# A Nanobody on the Helical Face of a VapC-Family Toxin

## The starting design and how it sits

The target is a type II toxin-antitoxin system VapC family toxin from Hyphomicrobiales, and the sequence below may be one domain of it. The binder is a nanobody, a single antibody domain of 113 residues. All structures and binding effects described here were computed, not measured, and whether any of these designs really binds is unknown. Both chains are numbered sequentially from their first residue.

Target sequence: MTTFFDTSALIALTKDTEEHHQWSREQFEAGKSRGPIVISPVVFSEYCVGMDSLEHVRQSLQSLGIESLTEDEAALFRASRAYIHYKTNNKGPKLSLLPDFLIGAAAETLGRPLVSTNERDFLKYFEGLHLIHPARRSSNPA

Starting design: EVQLVESGGGVVQPGGSLRLSCVASRINFRFATMAWYRQTPGNQRDWLATIFSNGGTNYADSVKGRFTVSRDNAKNTVYLQMNSLRPEDTALYYCRDNLLGYWGQGTLVTVSS

Computed backbone of the complex, before any changes:
């Protein structure tokens, strides 16, 4: 089973000074035991912001076995519906919210978990998304 | 603190083989993602291979097919089997806990006739 990481989870994974570093590491190892760990292309781009070269970004991700998974048209369309839903609920949305819609749609449309340290916009607009978040501790009952 | 100790380096002829070991202490090794790097003078450390907690591996193109990484969780040890060694493999070799960022001290490999 493929697991998605968003930018917040990837940064938490790769920077040992991050608040959620240990939690993100645990989710990475758990996800690796189930299958591949992937990021969407917009996450790749956001990760690059804190890096000094493409070579270092590629080496960082290769050393963790993390690859990009490009959204298909179903995911791209789903992101547009989330954006319209957001726009209906708010006065003129800012374009800066579209990356989260792309990220959430990619995971939701494939039925795959998304690991993130951010929760607000994913849960509101992606009811079918399996979100893994530090504040949403999975009690293993059932 | 986390402690990583590499060993097994030495002098070997071109075409030869060496096996490096890295013993880890004070980490939860069965959940660790371990990696090997090497460094030549005046250069940054280059990533070579990673072994994940589930035993999966990933390799840099420069060593794929010649180097094999493995782990023994009972001994808290990661290995690097290096075959078909070339003079350009001469370097200081490091193991690393890739997620916590700890480095070992390195072990020197020299490939020369």
């Amino acid at each position: 089973m493929t697991t998605f990481f968003d930018t917040s989870a990837l940064i938490a994974l790769t920077k040992d000074t991050e608040e959620h570093h240990q939690w993100s590491r645990e989710q990475f190892e758990a996800g690796k035991s189930r299958g591949p760990i992937v990021i969407s292309p917009v996450v790749f781009s956001e990760y690059c912001v804190g890096m000094d070269s493409l070579e270092h970004v590629r080496q960082s991700l290769q050393s963790l076995g993390i690859e990009s998974l490009t959204e298909d048209e179903a995911a791209l369309f789903r992101a547009s519906r989330a954006y319209i839903h957001y726009k209906t609920n708010n006065k003129g949305p800012k374009l800066s919210l579209l990356p989260d819609f792309l990220i959430g749609a990619a995971a939701e449309t494939l039925g795959r978990p998304l690991v993130s340290t951010n929760e607000r916009d994913f849960l509101k607009y992606f009811e079918g998304l399996h979100l893994i978040h530090p504040a949403r501790r999975s009690s293993n009952p059932a | 603190e986390v402690q990583l100790v590499e060993s097994g380096g030495g002098v070997v002829q071109p075409g030869g083989s060496l096996r490096l070991s890295c013993v880890a202490s004070r980490i939860n090794f069965r959940f660790a993602t371990m990696a090997w790097y090497r460094q030549t003078p005046g250069n940054q450390r280059d990533w070579l291979a990673t072994i994940f907690s589930n035993g999966g591996t990933n390799y840099a193109d420069s060593v794929k097919g010649r180097f094999t990484v493995s782990r023994d969780n009972a001994k808290n040890t990661v290995y690097l089997q290096m075959n078909s060694l070339r003079p350009e493999d001469t370097a200081l070799y490091y193991c690393r806990d890739n997620l916590l960022g700890y480095w070992g001290q390195g072990t020197l490999v020299t490939v020369s006739s």

In the predicted complex, the nanobody lay across a mostly helical surface of the toxin. Target residues Leu13, Phe28 and Leu64 offered nonpolar surface. Around them were the charged residues Arg25, Glu29 and Lys32 and the polar residues Gln59, Gln62 and Ser63. The loop residues Asp16 and Gly65 sat at the margins.

CDR3 supplied much of the modelled contact. Binder Leu99 touched Leu13, Arg25, Phe28 and Leu64, and its backbone hydrogen-bonded to His21. Beside it, binder Asp97 formed a salt bridge with Arg25, the side chain of Asn98 hydrogen-bonded to Ser63, and Leu100 rested against Arg25.

CDR2 covered the neighbouring surface. Phe52 lay against Phe28, Lys32 and Leu64, while Thr50, Ser53, Asn54 and Asn58 made hydrogen bonds to Ser63, Glu29, Lys32 and Gln62 respectively. CDR1 added a hydrogen bond from Thr33 to Glu29. From the framework, Trp47 covered Gln59, Gln62 and Ser63, and Gln44 hydrogen-bonded to His56.

Each variant below was compared with the current lead, meaning the best design so far. At the outset, that was the starting design.

## The base of CDR2 and the edge of CDR1

The first variant carried T50Q. In the current lead, Thr50 sat in CDR2, touching target Ser63 and using its side chain to hydrogen-bond to that residue's backbone. The mutation was predicted to be harmful, so Thr50 stayed. The model did not place Gln50 reliably, so its new contacts cannot be described. Glutamine is polar like threonine but longer, and the likely problem was fitting that extra length into a space that suited a small residue.

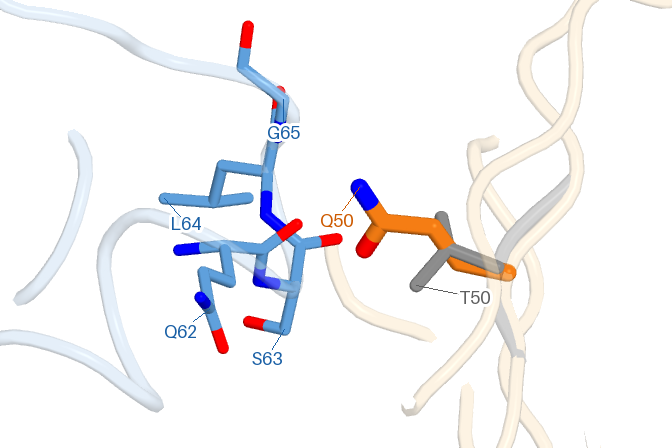
T50Q beside target residues Gln62, Ser63, Leu64 and Gly65, with the old side chain in gray, the new one in orange and the target in blue; the variant is laid onto the earlier design's pose. The close-ups each come from a single predicted structure, whose polar contacts are dashed; the description keeps to bonds found in a majority of the models.

The next variant moved to CDR1 with A32Q/T33Y. Ala32 made only light contact with target Arg25 and Glu29, while the side chain of Thr33 hydrogen-bonded to Glu29. Together, these mutations were predicted to be harmful, and the current lead was unchanged. Neither new side chain had a dependable position in the model. Both are much larger than the residues they replaced, so crowding is a reasonable inference, but the pair does not show which mutation did the damage.

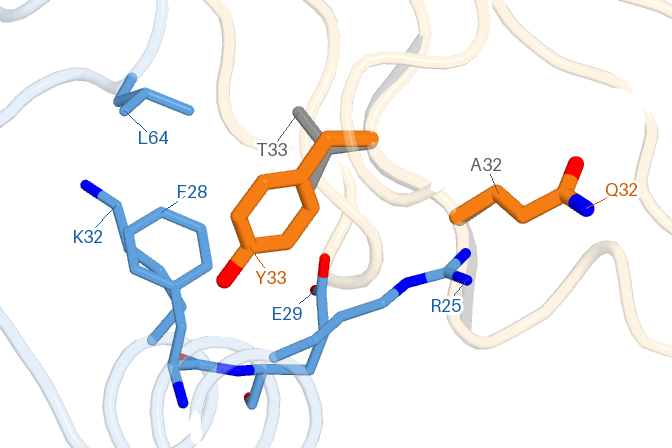
A32Q/T33Y near target residues Arg25, Phe28, Glu29, Lys32 and Leu64, with the variant laid onto the earlier design's pose.

T50Q/F52V came next, a double mutation within CDR2. Thr50 had the Ser63 contacts already described, and Phe52 spread its aromatic ring against target Phe28, Lys32 and Leu64. This combination, too, was predicted to be harmful and was not carried forward. The modelled positions of Gln50 and Val52 were too uncertain to interpret. Valine offers much less nonpolar surface than phenylalanine, which may have contributed, but T50Q was already predicted to be harmful by itself. The separate effect of F52V therefore remained open.

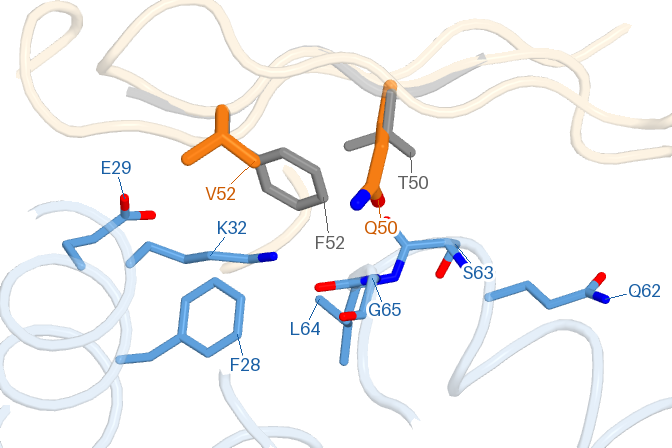
T50Q/F52V near target residues Phe28, Glu29, Lys32, Gln62, Ser63, Leu64 and Gly65, with the variant laid onto the earlier design's pose.

Position 50 was then tested with T50L, again replacing the threonine that hydrogen-bonded to the Ser63 backbone. The model predicted a harmful effect, and the current lead kept Thr50. Leu50 could not be located with confidence. Leucine is bulkier than threonine and its side chain cannot hydrogen-bond, so either its size or its lack of polarity could account for the result.

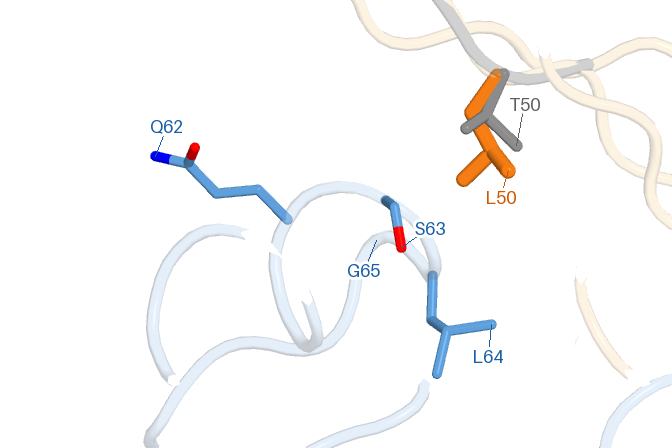
T50L near target residues Gln62, Ser63, Leu64 and Gly65, with the variant laid onto the earlier design's pose.

T50S offered a different replacement for the same threonine. Serine keeps the hydroxyl group but is slightly smaller. This mutation was predicted to be helpful, and the design carrying Ser50 became the current lead. Ser50 kept the side-chain hydrogen bond to the Ser63 backbone, although Phe52 lost its contact with target Phe28. Taken with the glutamine and leucine variants, the result suggests that this spot favors a side chain that is both small and polar.

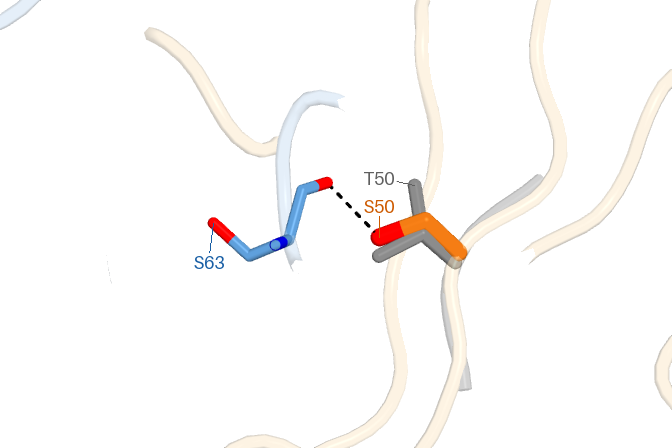
T50S beside target residue Ser63.

## Paired mutations across the three loops

The following variant joined CDR2 to CDR3 through N54S/L100D. In the current lead, the side chain of Asn54 hydrogen-bonded to the backbone of target Lys32, and Leu100 rested against target Arg25. The pair was predicted to be strongly harmful, so both original residues remained. Neither replacement settled into a position that could be trusted. Serine is shorter than asparagine, and aspartate exchanges a nonpolar side chain for a charged one. Either change might have cost binding, and the test does not separate them.

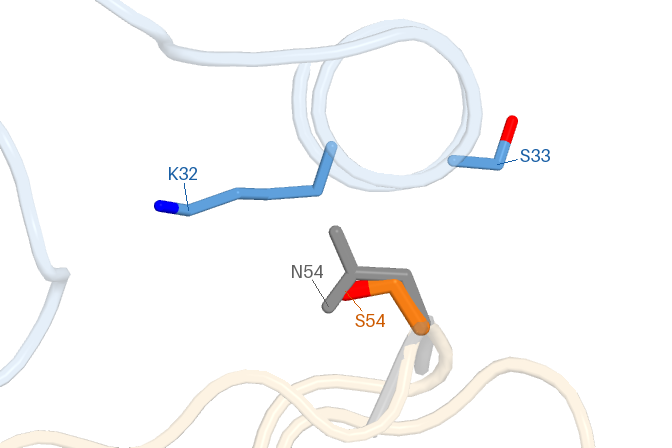
N54S/L100D, viewed around target residues Lys32 and Ser33, with the variant laid onto the earlier design's pose.

A32S/L99I paired CDR1 with the center of CDR3. Ala32 still made light contact with Arg25 and Glu29. Leu99 touched Leu13, Arg25, Phe28 and Leu64, and its backbone hydrogen-bonded to His21. The prediction was strongly harmful, and the current lead did not change. The model gave no reliable contacts for Ser32 or Ile99. Isoleucine is as nonpolar as leucine but branches differently, so the shape of the side chain at position 99 may matter. Because A32S was also present, that remains a suggestion.

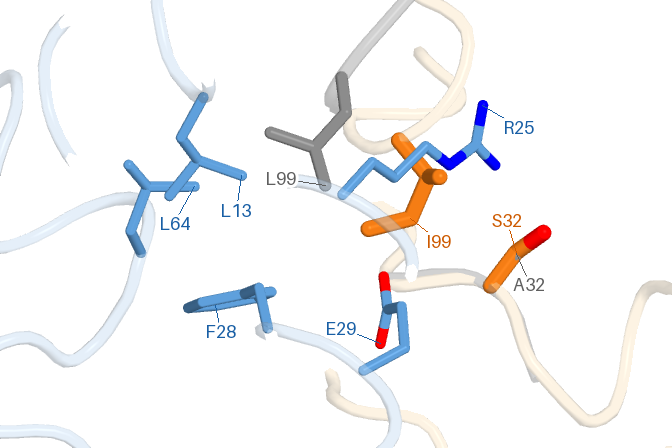
A32S/L99I near target residues Leu13, Arg25, Phe28, Glu29 and Leu64, with the variant laid onto the earlier design's pose.

F31D/G101N changed one residue in CDR1 and one in CDR3. Phe31 made slight contact with target Glu29, while the backbone of Gly101 hydrogen-bonded to target Asp16. Here the pair was predicted to be helpful, and both mutations entered the current lead. Asp31 still made slight contact with Glu29, and the backbone of Asn101 kept the hydrogen bond to Asp16. Leu100, however, lost its contact with Arg25. These contacts do not explain the improvement, particularly as Asp31 brought a negative charge toward another negative charge. Nor can the benefit be assigned to either mutation.

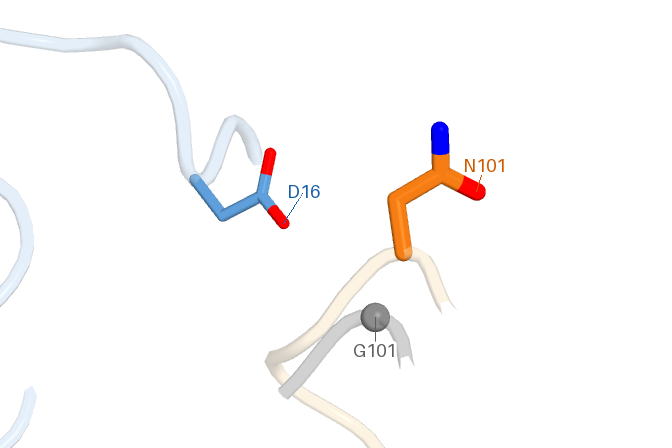
The G101N part of F31D/G101N, beside target residue Asp16.

## Polar contacts around Ser63, Glu29 and Arg25

N98Y altered a CDR3 residue whose side chain hydrogen-bonded to both the backbone and the side chain of target Ser63. It was predicted to be harmful, leaving Asn98 in the current lead. The modelled pose shifted. Tyr98 lay against Leu64, and its backbone hydrogen-bonded to Arg25, but the salt bridge between binder Asp97 and Arg25 disappeared. Asn54 lost its bond to Lys32, and Ser53 exchanged its bond to Glu29 for one to the Ser33 backbone. Leu99 gained contacts with Glu29, which evidently did not compensate. Tyrosine is far larger than asparagine, and its bulk probably disturbed the surrounding arrangement.

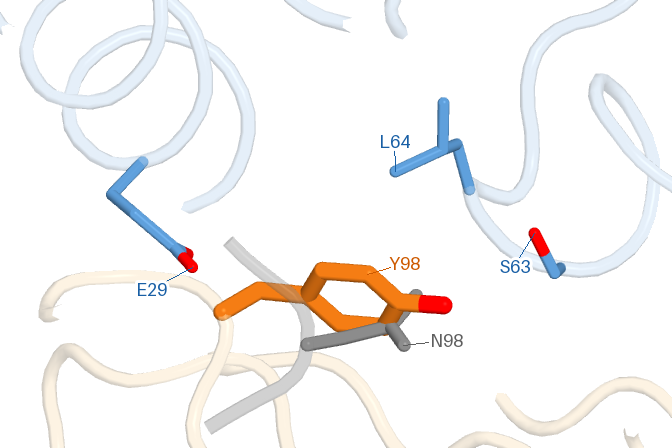
N98Y near target residues Glu29, Ser63 and Leu64, with the old binder laid onto the new pose.

The next mutation was S53N in CDR2. Ser53 used its side chain to hydrogen-bond to target Glu29. The replacement was predicted to be helpful, and Asn53 was carried forward in a new current lead. Its side chain hydrogen-bonded to the backbone of Glu29. There were costs nearby: Thr33 lost both its side-chain and backbone hydrogen bonds to Glu29, and binder Asp31 came close to the same acidic residue. Asparagine's longer, polar side chain may suit this spot better, but the contact changes alone do not make the gain obvious.

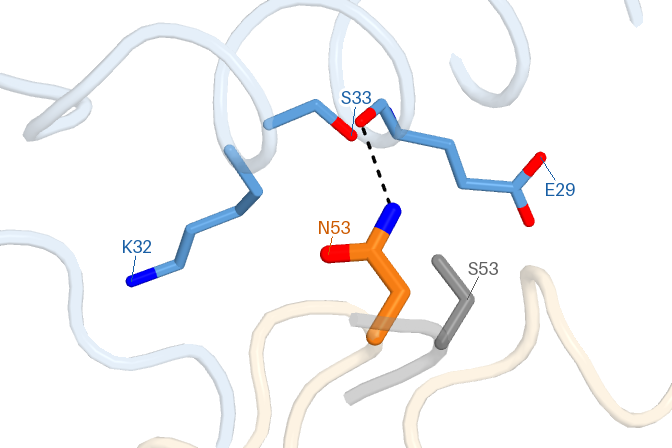
S53N near target residues Glu29, Lys32 and Ser33.

D97G then removed the CDR3 side chain that formed a salt bridge with target Arg25. The predicted effect was strongly harmful, and Asp97 was retained. Gly97 had no lasting contact with the target, the pose shifted, and Asn98 lost its side-chain hydrogen bonds to Ser63. Glycine has no charge to offer Arg25, so loss of the salt bridge is the likeliest starting point for the damage.

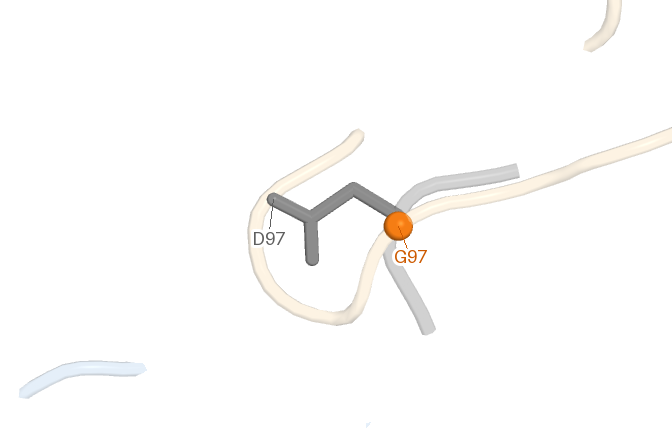
D97G with the old binder laid onto the new pose; no target residue lies close enough to be drawn.

## The CDR1 edge, the CDR2 aromatic and the end of CDR3

D31E lengthened an acidic CDR1 side chain that was already touching target Glu29 despite their matching negative charges. The exchange was predicted to be harmless, with no clear gain, so the current lead kept Asp31. Glu31 made the same kind of contact and faced the same like charge. Since both residues are acidic, the similar result is unsurprising.

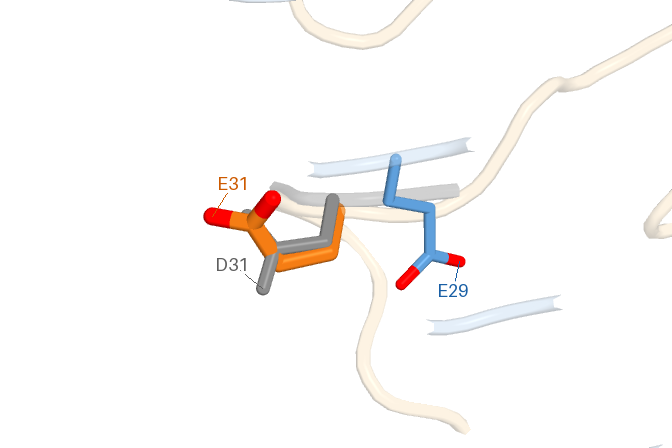
D31E beside target residue Glu29.

F52I tested the CDR2 aromatic without a second mutation. In the current lead, Phe52 covered Lys32, Leu64 and Gly65 of the target. Replacing it was predicted to be harmful, and Phe52 stayed. Ile52 still touched Lys32 and Leu64 but no longer reached Gly65. Nearby, Ser50 gained contact with Ser63, and a backbone hydrogen bond from Tyr59 to Gln62 appeared as the side-chain bond from Asn58 to the Gln62 backbone was lost. Isoleucine is smaller and lacks an aromatic ring, so reduced coverage is a plausible cause.

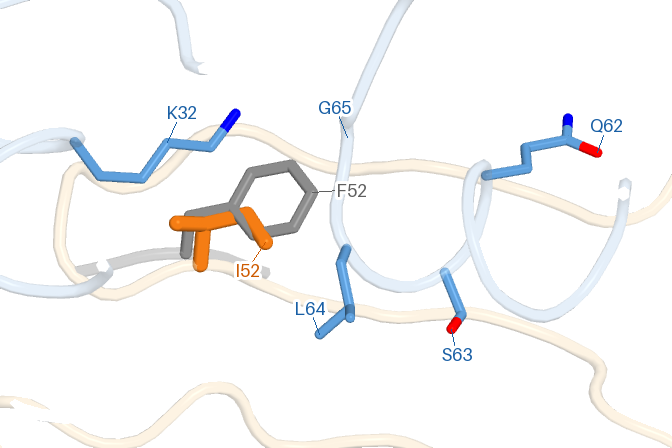
F52I near target residues Lys32, Gln62, Ser63, Leu64 and Gly65.

L100I made a conservative change near the end of CDR3, where Leu100 had slight contact with target Asp16 and Arg25. It was predicted to be neutral, and the current lead was kept. Ile100 made the same slight contacts. Both side chains are nonpolar and similar in size, and neither was heavily engaged.

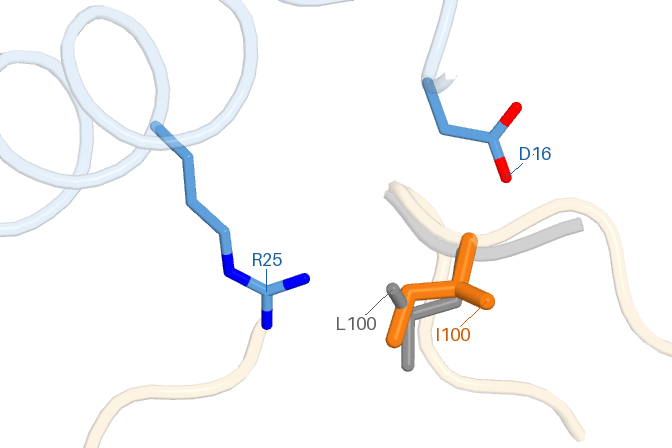
L100I near target residues Asp16 and Arg25.

L99D changed the neighbouring residue. Leu99 touched Leu13, Arg25 and Leu64, and its backbone hydrogen-bonded to His21. The model predicted a strongly harmful effect, so Leu99 remained. No dependable contacts could be read for Asp99. Aspartate is smaller and charged, a poor match for the nonpolar surface of Leu13 and Leu64, and the nearby positive charge of Arg25 apparently did not make up for that.

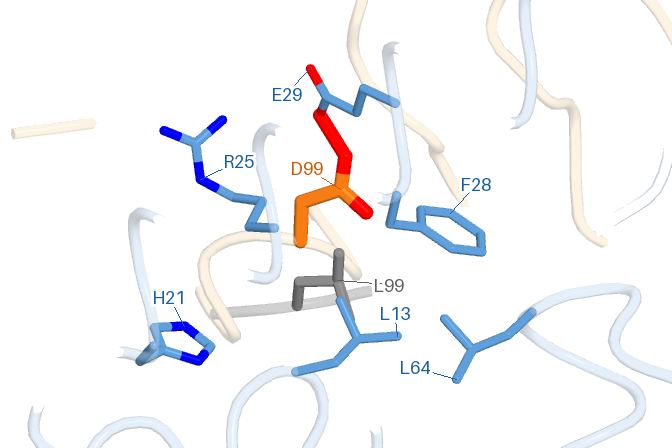
L99D near target residues Leu13, His21, Arg25, Phe28, Glu29 and Leu64.

F52L returned to the aromatic that covered Lys32, Leu64 and Gly65. This substitution was predicted to be harmful as well, and the current lead retained Phe52. Leu52 kept only the contact with Lys32. The surrounding changes matched those seen with isoleucine: Ser50 touched Ser63, and Tyr59 replaced Asn58 in hydrogen bonding to Gln62. Leucine is nonpolar but smaller than phenylalanine, which again points to lost coverage.

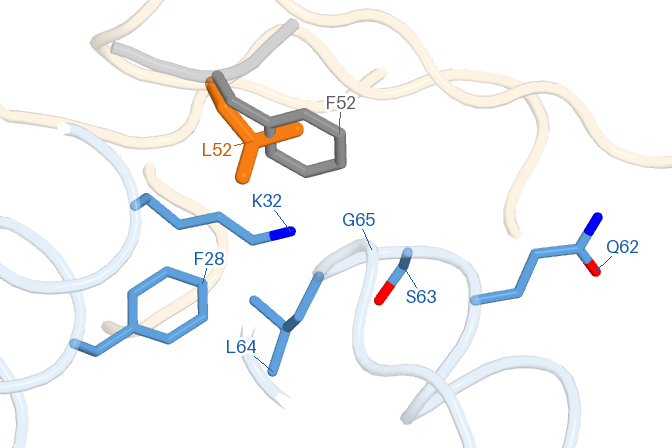
F52L near target residues Phe28, Lys32, Gln62, Ser63, Leu64 and Gly65.

L100V trimmed the CDR3 residue that lightly touched Asp16 and Arg25. Its predicted effect was harmless, and Leu100 stayed in the current lead. Val100 made the same light contacts, suggesting that a modest loss of nonpolar bulk matters little here.

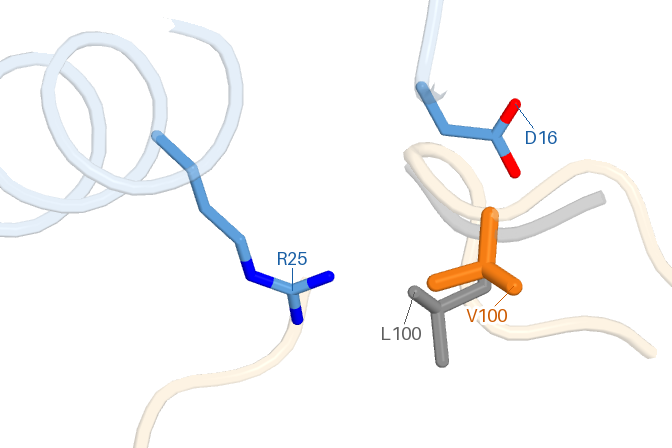
L100V near target residues Asp16 and Arg25.

The best design overall was therefore the one that gained S53N, which also carried T50S and F31D/G101N. Its combined changes were predicted to be strongly helpful relative to the starting design, and its interface was modelled with confidence.

Final design: EVQLVESGGGVVQPGGSLRLSCVASRINFRDATMAWYRQTPGNQRDWLASIFNNGGTNYADSVKGRFTVSRDNAKNTVYLQMNSLRPEDTALYYCRDNLLNYWGQGTLVTVSS

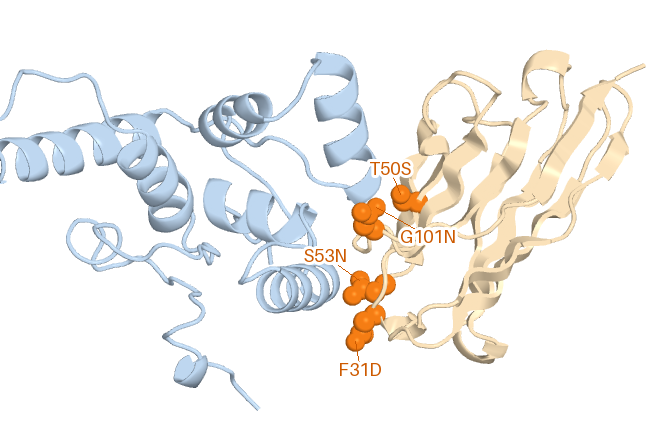
The whole final complex, with the target in pale blue, the binder in pale orange and the side chains that differ from the start shown as orange spheres.

## What this target wants from a binder

The predictions favor a nonpolar CDR3 center flanked by well-placed polar groups. Leucine at position 99 suits the surface formed by Leu13, Arg25 and Leu64. A charged aspartate there was predicted to be strongly harmful, and isoleucine is doubtful because it was tested only alongside A32S. Next to it, an acid at position 97 should be kept to pair with Arg25. Asparagine at position 98 suits Ser63, whereas the much larger tyrosine was unfavorable.

In CDR2, the predictions favor a small hydroxyl-bearing residue at position 50, with serine ahead of threonine and the larger glutamine and leucine both disfavored. Position 52 calls for the broad aromatic surface of phenylalanine, since neither isoleucine nor leucine replaced it adequately. Asparagine is preferred over serine at position 53, where it can reach the backbone of Glu29. Asparagine at position 54 is a sensible residue to keep for its bond to Lys32, although its only replacement was tested with L100D.

The edges are less certain. Aspartate at 31 and asparagine at 101 were favorable together, but their separate contributions are unknown; once Asp31 was present, glutamate served about equally well. Position 100 tolerated leucine, isoleucine and valine, while aspartate there appeared only in a harmful pair. Large residues at 32 and 33 are best treated with caution for the same reason. Overall, the predictions favor preserving the contacts of Leu99, Asp97, Asn98 and Phe52, and avoiding excess bulk at position 50 or a charge at position 99.